# Side-chain substitutions in a minibinder against a PTS EIIA domain

The target was a bacterial PTS EIIA type-2 domain-containing protein.

Target sequence: MKLSDIIVADAIIAELDAATRDEAIERLVSALASAGAISKRSVKEAVAAVLGRENQATTGIGRGISLPHAKIKSVRKVVGTIGRSTKGIEFSALDSKPVYIVILLLSNPDKPDEHLQAMETIFKHVQSDIFRKFLRQCETVESIADLIKEADELA

Starting binder sequence: MSELFDEYMEELKEAFARGEDVSDDFKFLAAFFAILARDMDPEDREELRRKFREIARQLRESR

The two are predicted to dock like this:
Amino acid sequence: MKLSDIIVADAIIAELDAATRDEAIERLVSALASAGAISKRSVKEAVAAVLGRENQATTGIGRGISLPHAKIKSVRKVVGTIGRSTKGIEFSALDSKPVYIVILLLSNPDKPDEHLQAMETIFKHVQSDIFRKFLRQCETVESIADLIKEADELA
Amino acid sequence: MSELFDEYMEELKEAFARGEDVSDDFKFLAAFFAILARDMDPEDREELRRKFREIARQLRESR
């Protein structure tokens, strides 16, 4: 599974100017719907599920990364996207620092292997210091999409 | 899953053996696998926790 198989390029938000964690999640889910990756009817359900999961335990794993996610029956296959924030977003991250890269993932609960593969693929890339540095420096949707393609080719 | 975990832990152990400070890398890995553990069966979750405790002990007491 490649990172480009997970990230919906048309849903990337190059400057996620969100005031709160909840707004960031809402905007990324809405972007997936606008890109046609999920039904617009599923937006409320998806937002509620991701926020509910985030409220149980932060997905701000440190190093400026958060991985908000949920399993949603109306989502047929794993889909996700990326939001980049220059200012940083408060996620109560485990390292007590702001999140600058939010990677949102939606999965079908009937396909748990697909969910795990997607999470592992995302982590494979974000654990790289070079990848995180370059991703934070990307100022446009096109540059983020290009970085993802390059990361997959080097993999 | 266990292949990815084992791969990262081996890289961590090799860096540690080279004298590198791996404490931040270990915390980052632990945070990610804690997220994944919520989707695991109780037996697999406990196995993962046991593996992390052992590595944490080795890193804390190595000298």

All structures and outcomes here are computed predictions about the interface, and none was checked by experiment.

## Mutant 1

The binder with tryptophan in place of Phe32, phenylalanine in place of Ile35 and glutamate in place of Asp39 scored below the starting design. Phe32 had rested against target Leu67, Met119 and Phe123, and Ile35 against target Thr59 and Ile61. Larger side chains may have crowded this patch, but the mutant could not be placed reliably.

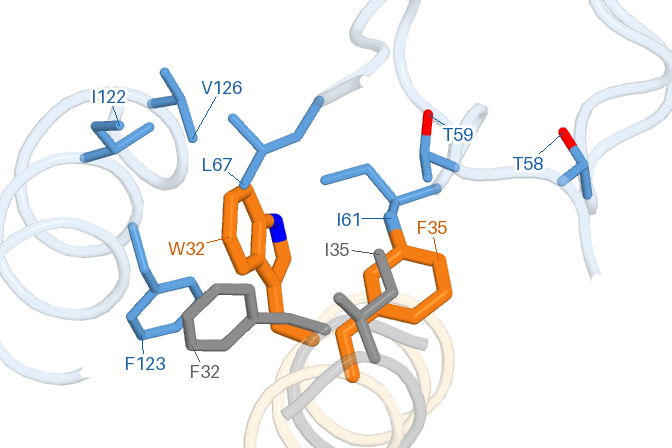
Tryptophan in place of Phe32 and phenylalanine in place of Ile35 (old side chains gray, new orange), with target residues including Ile61 and Phe123 in blue. Each close-up shows one of several predicted models, with close polar atoms joined by dashes; the text counts only contacts that most of the models share.

## Mutant 2

Lysine in place of Leu4 with methionine in place of Ala31 was predicted to be severely damaging. Leu4 had touched target Glu120, and Ala31 target Ile61. Lysine could in principle pair with that glutamate, but no dependable binding geometry emerged.

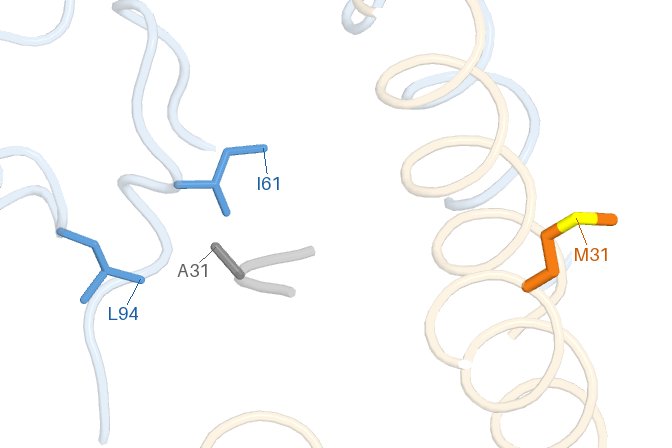
Methionine in place of Ala31, overlaid on the earlier pose, near target Ile61 and Leu94.

## Mutant 3

Histidine in place of Tyr8 and alanine in place of Phe28 came out behind in the prediction. Both original rings had met target Phe123 and Gln127, and Phe28 also covered the target's Ile61–Arg63 loop. Alanine probably left that surface uncovered, although the mutant's placement was uncertain.

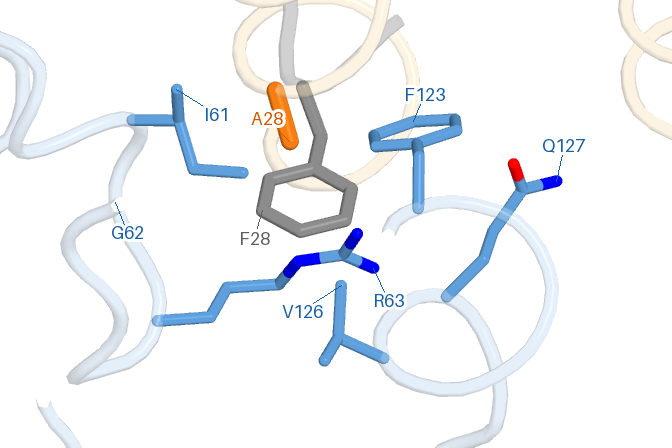
Alanine in place of Phe28, with target Ile61, Arg63 and Phe123.

## Mutant 4

Valine in place of Ala31, leucine in place of Ile35 and histidine in place of Asp39 scored far below the starting design. Asp39 had formed a salt bridge with target Lys71 and a hydrogen bond to target His115. Losing its charge may have mattered, but there was no trustworthy complex to inspect.

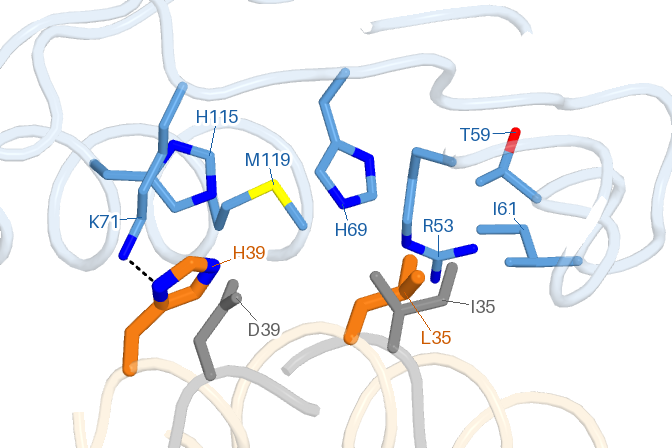
Leucine in place of Ile35 and histidine in place of Asp39, with target Ile61, Lys71 and His115.

## Mutant 5

Isoleucine in place of Phe28 plus leucine in place of Ile35 was predicted to be deleterious. Both original residues had leaned on target Ile61, and the mutant found no convincing position. Since the replacements were also hydrophobic, shape appeared to matter.

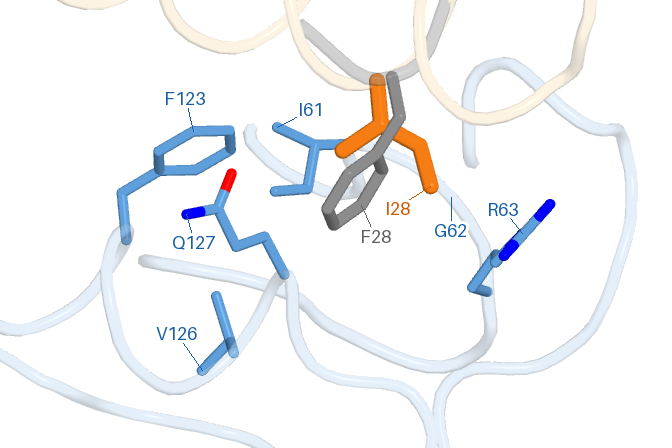
Isoleucine in place of Phe28, with target Ile61, Gly62 and Phe123.

## Mutant 6

Phenylalanine in place of Leu36 with alanine in place of Arg38 was predicted to be neutral and was not kept. Phe36 preserved the contact with target Met119, while binder Met1 left target Leu116. Removing Arg38 cost a hydrogen bond to target Gln56 but withdrew a positive charge from beside target Arg53, possibly an even trade.

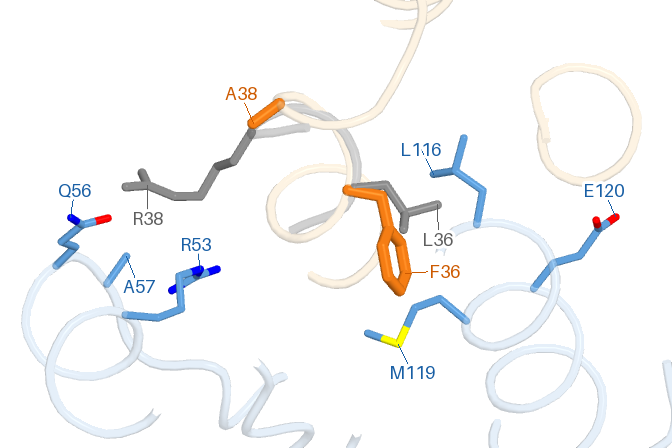
Phenylalanine in place of Leu36 and alanine in place of Arg38, with target Arg53, Gln56 and Met119.

## Mutant 7

With lysine in place of Met1 and tyrosine in place of Ala31, the binder came out behind in the prediction. Met1 had lain against target Leu116 and Glu120. Tyrosine may have been too bulky beside target Ile61, though the modelled complex was too uncertain to tell.

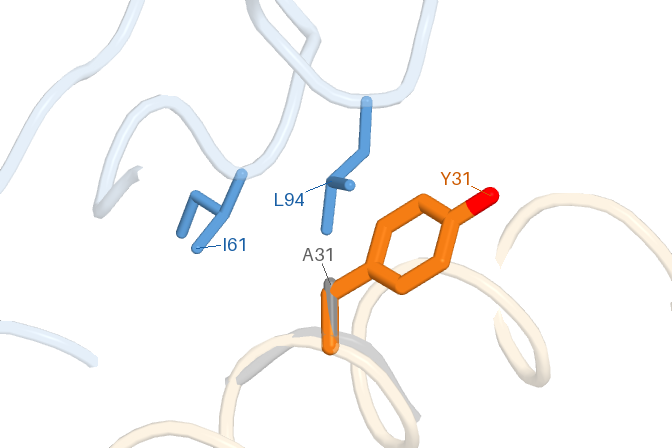
Tyrosine in place of Ala31, near target Ile61 and Leu94.

## Mutant 8

Leucine in place of Phe32 and histidine in place of Ile35 were predicted to be highly deleterious together. No reliable arrangement emerged. Plausibly, leucine covered less of target Leu67, Met119 and Phe123, while polar histidine suited target Ile61 poorly.

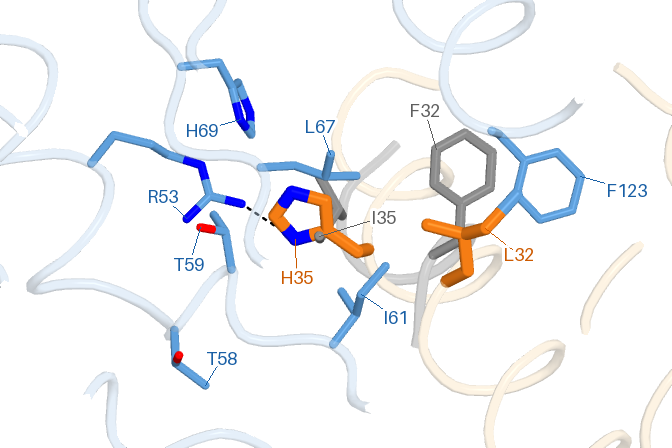
Leucine in place of Phe32 and histidine in place of Ile35, with target Ile61, Leu67 and Phe123.

## Mutant 9

Threonine in place of Tyr8 and valine in place of Phe28 scored far below the starting design. These short side chains probably could not reach target Phe123 as the rings had, but their contacts remained unresolved.

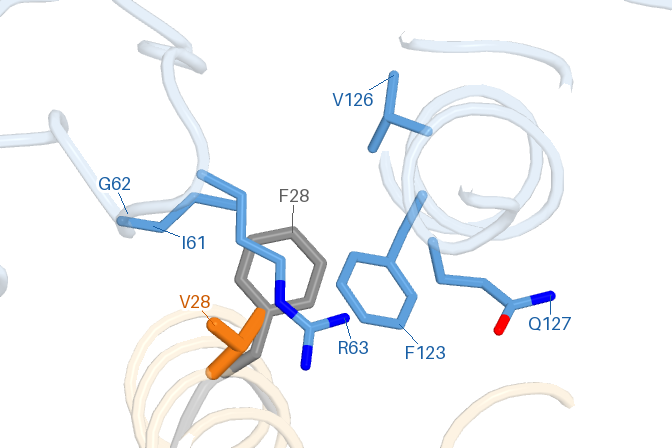
Valine in place of Phe28, overlaid on the earlier pose, with target Ile61 and Phe123.

## Mutant 10

Leucine in place of both Phe28 and Ala31 came out far behind in the prediction. The flat ring and small methyl group had shared target Ile61. Leucines may have fitted neither space, and the binder's position became uncertain.

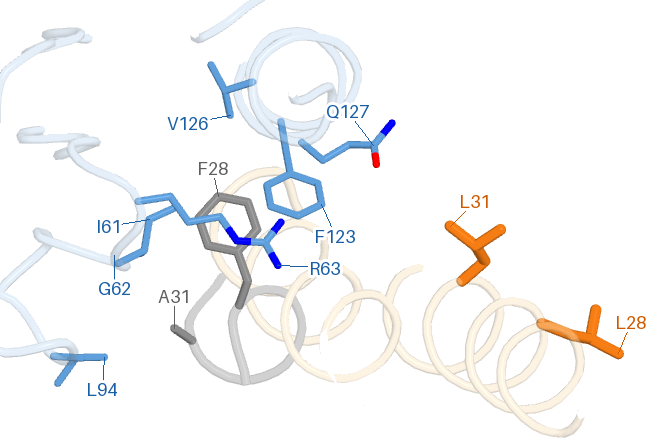
Leucine in place of Phe28 and Ala31, overlaid on the earlier pose, with target Ile61, Leu94 and Phe123.

## Mutant 11

Phenylalanine in place of Leu4 with valine in place of Leu36 was predicted to be strongly beneficial, giving the best design so far. Phe4 kept the contact with target Glu120 and also reached target Phe123. Val36 still met target Met119, and binder Phe28 gained target Val126. Fuller aromatic packing is a plausible explanation, though neither substitution was tested alone.

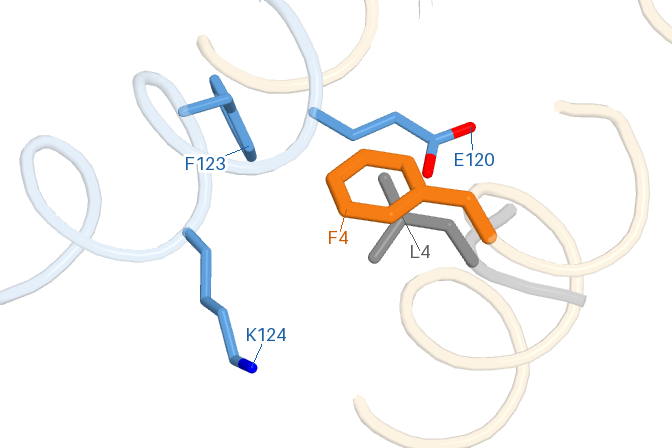
Phenylalanine in place of Leu4, with target Glu120, Phe123 and Lys124.

## Mutant 12

Arginine in place of Glu3 and valine in place of Ile35 scored above the best design so far, and both were carried forward. Position 3 had no lasting target contact before or after. Val35 retained target Thr59 and Ile61, gave up Leu67 and Met119, and gained a backbone hydrogen bond to target Arg53. The smaller side chain may have let the helix settle closer.

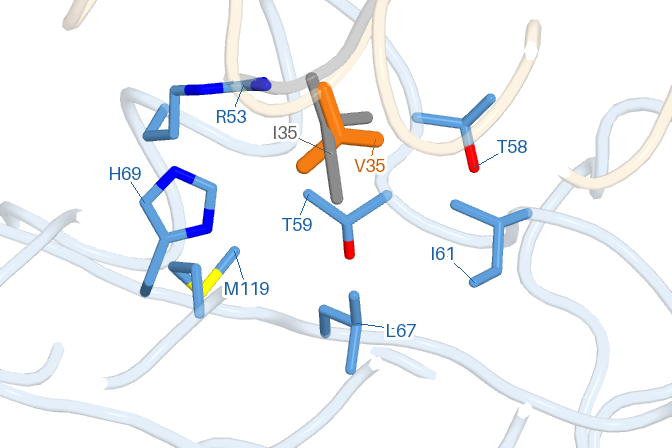
Valine in place of Ile35, with target Arg53, Thr59 and Ile61.

## Mutant 13

Aspartate in place of Phe4 with leucine in place of Tyr8 was predicted to be very damaging. Position 4 lost target Glu120 and Phe123, perhaps partly through charge repulsion, and position 8 lost target Gln127. Binder Asp39 also switched its salt bridge from target Lys71 to Arg53, suggesting a shifted binder.

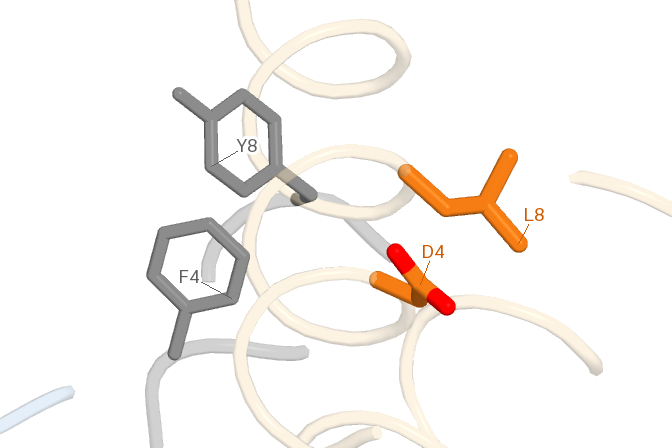
Aspartate in place of Phe4 and leucine in place of Tyr8, with the old binder overlaid on the new pose and no target residue near enough to draw.

## Mutant 14

Carrying arginine in place of Phe4 and tyrosine in place of Asp39, the binder came out behind in the prediction. Arg4 formed a salt bridge with target Glu120 but lost Phe123. Tyr39 hydrogen-bonded to target His69 but forfeited the salt bridge to Lys71. The new interactions apparently did not make up for the old.

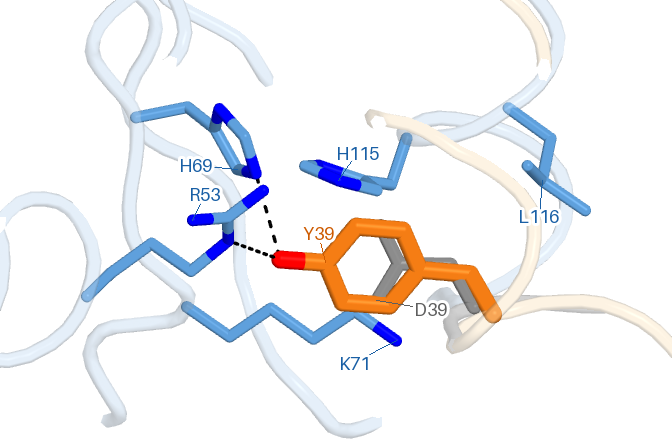
Tyrosine in place of Asp39, with target His69, Lys71 and His115.

## Mutant 15

Methionine in place of Phe28 and tryptophan in place of Val35 scored far below the best design so far. Met28 lost target Gly62, Val126 and Gln127. Trp35 reached target Leu67, His69 and Met119 but lacked the backbone hydrogen bond to Arg53. Binder Ala31 and Phe32 parted from target Ile61 and Leu67 respectively, so the bulky ring may have displaced its neighbours.

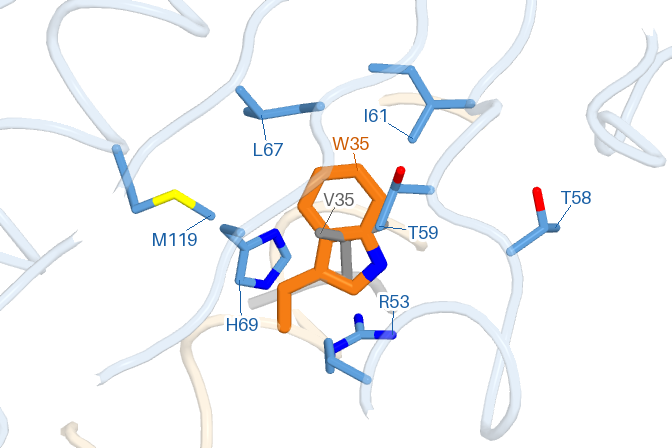
Tryptophan in place of Val35, with target Arg53, Leu67 and His69.

## Mutant 16

Isoleucine in place of Met1 with tyrosine in place of Phe4 was predicted to be tolerated, with no real gain, and was not adopted. Ile1 still touched target Leu116 and Glu120 but lost a backbone hydrogen bond to the latter. Tyr4 preserved the ring's packing, touched target Lys124 and hydrogen-bonded to target Gln127, perhaps offsetting that loss.

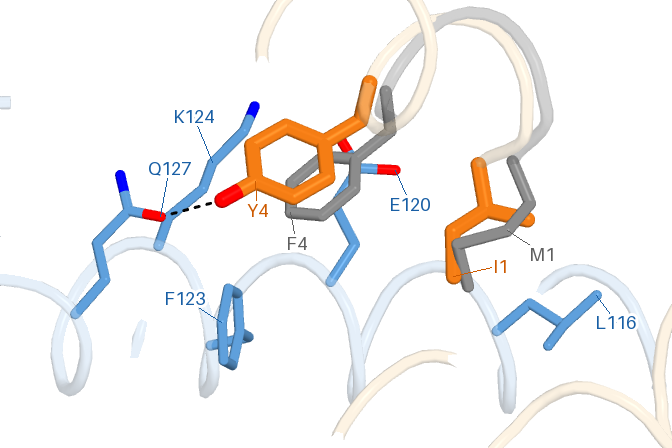
Isoleucine in place of Met1 and tyrosine in place of Phe4, with target Leu116, Glu120 and Gln127.

## Mutant 17

Asparagine in place of Tyr8, glycine in place of Asp24 and alanine in place of Ser62 came out ahead in the prediction, and all were kept. Asn8 replaced packing against target Gln127 with a hydrogen bond, while binder Phe28 lost touch with that glutamine. Gly24 made a backbone hydrogen bond to target Arg63, which Asp24 had only grazed. Position 62 stayed off the interface, so the new hydrogen bonds may explain the gain.

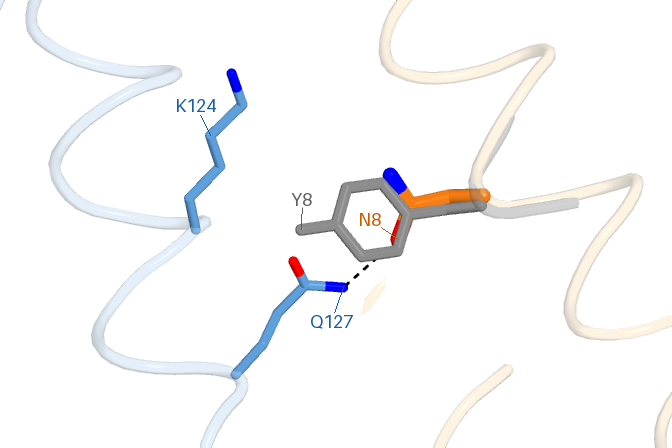
Asparagine in place of Tyr8, with target Lys124 and Gln127.

## Mutant 18

Arginine in place of Ser2, leucine in place of Met9 and alanine in place of Arg60 were predicted to be neutral together and were not retained. None of these binder positions engaged the target consistently before or after.

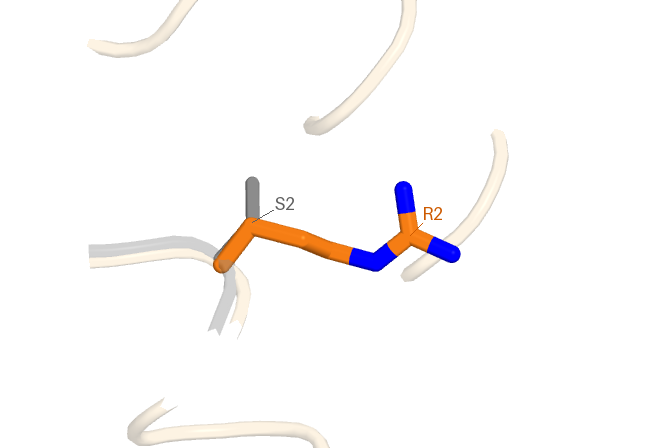
Arginine in place of Ser2, with no target residue near enough to draw.

## What the target wants from a binder

Mutant 17 was the best design overall and scored far above the start, with a confidently predicted interface. It carried the new residues Arg3, Phe4, Asn8, Gly24, Val35, Val36 and Ala62.

Final binder sequence: MSRFFDENMEELKEAFARGEDVSGDFKFLAAFFAVVARDMDPEDREELRRKFREIARQLREAR

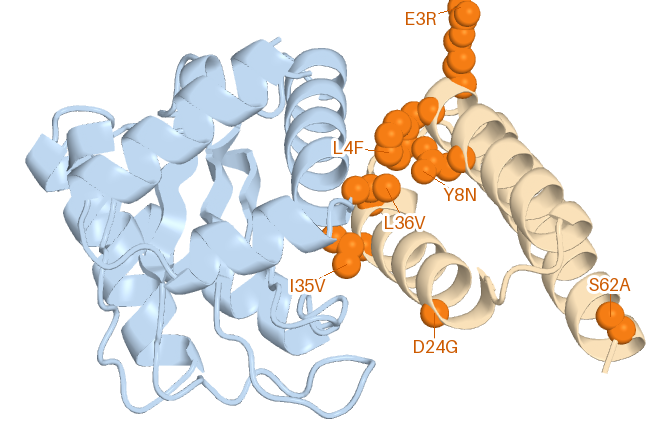
The final complex, with the target pale blue, the binder pale orange and side chains that differ from the start as orange spheres.

Substitutions always came in groups, so preferences at single positions are inferences. The predictions favor a hydrophobic core on the binder's second helix: Phe28 across target Ile61, Phe123 and Val126, and Phe32 against target Leu67, Met119 and Phe123. Beside target Ile61, they favor a small Ala31 and a compact, beta-branched Val35. Position 36 appears to accept hydrophobic side chains of several sizes. On the first helix, they favor phenylalanine or tyrosine at position 4, reaching target Phe123.

Around this core, the predictions favor polar partners: Asp39 for target Lys71 and His115, Asp25 and the Gly24 backbone for target Arg63, and Asn8 for target Gln127. They disfavor designs that replace Phe28, Phe32 or Asp39, enlarge Ala31, put leucine or a ring at position 35, or place a charge at position 4.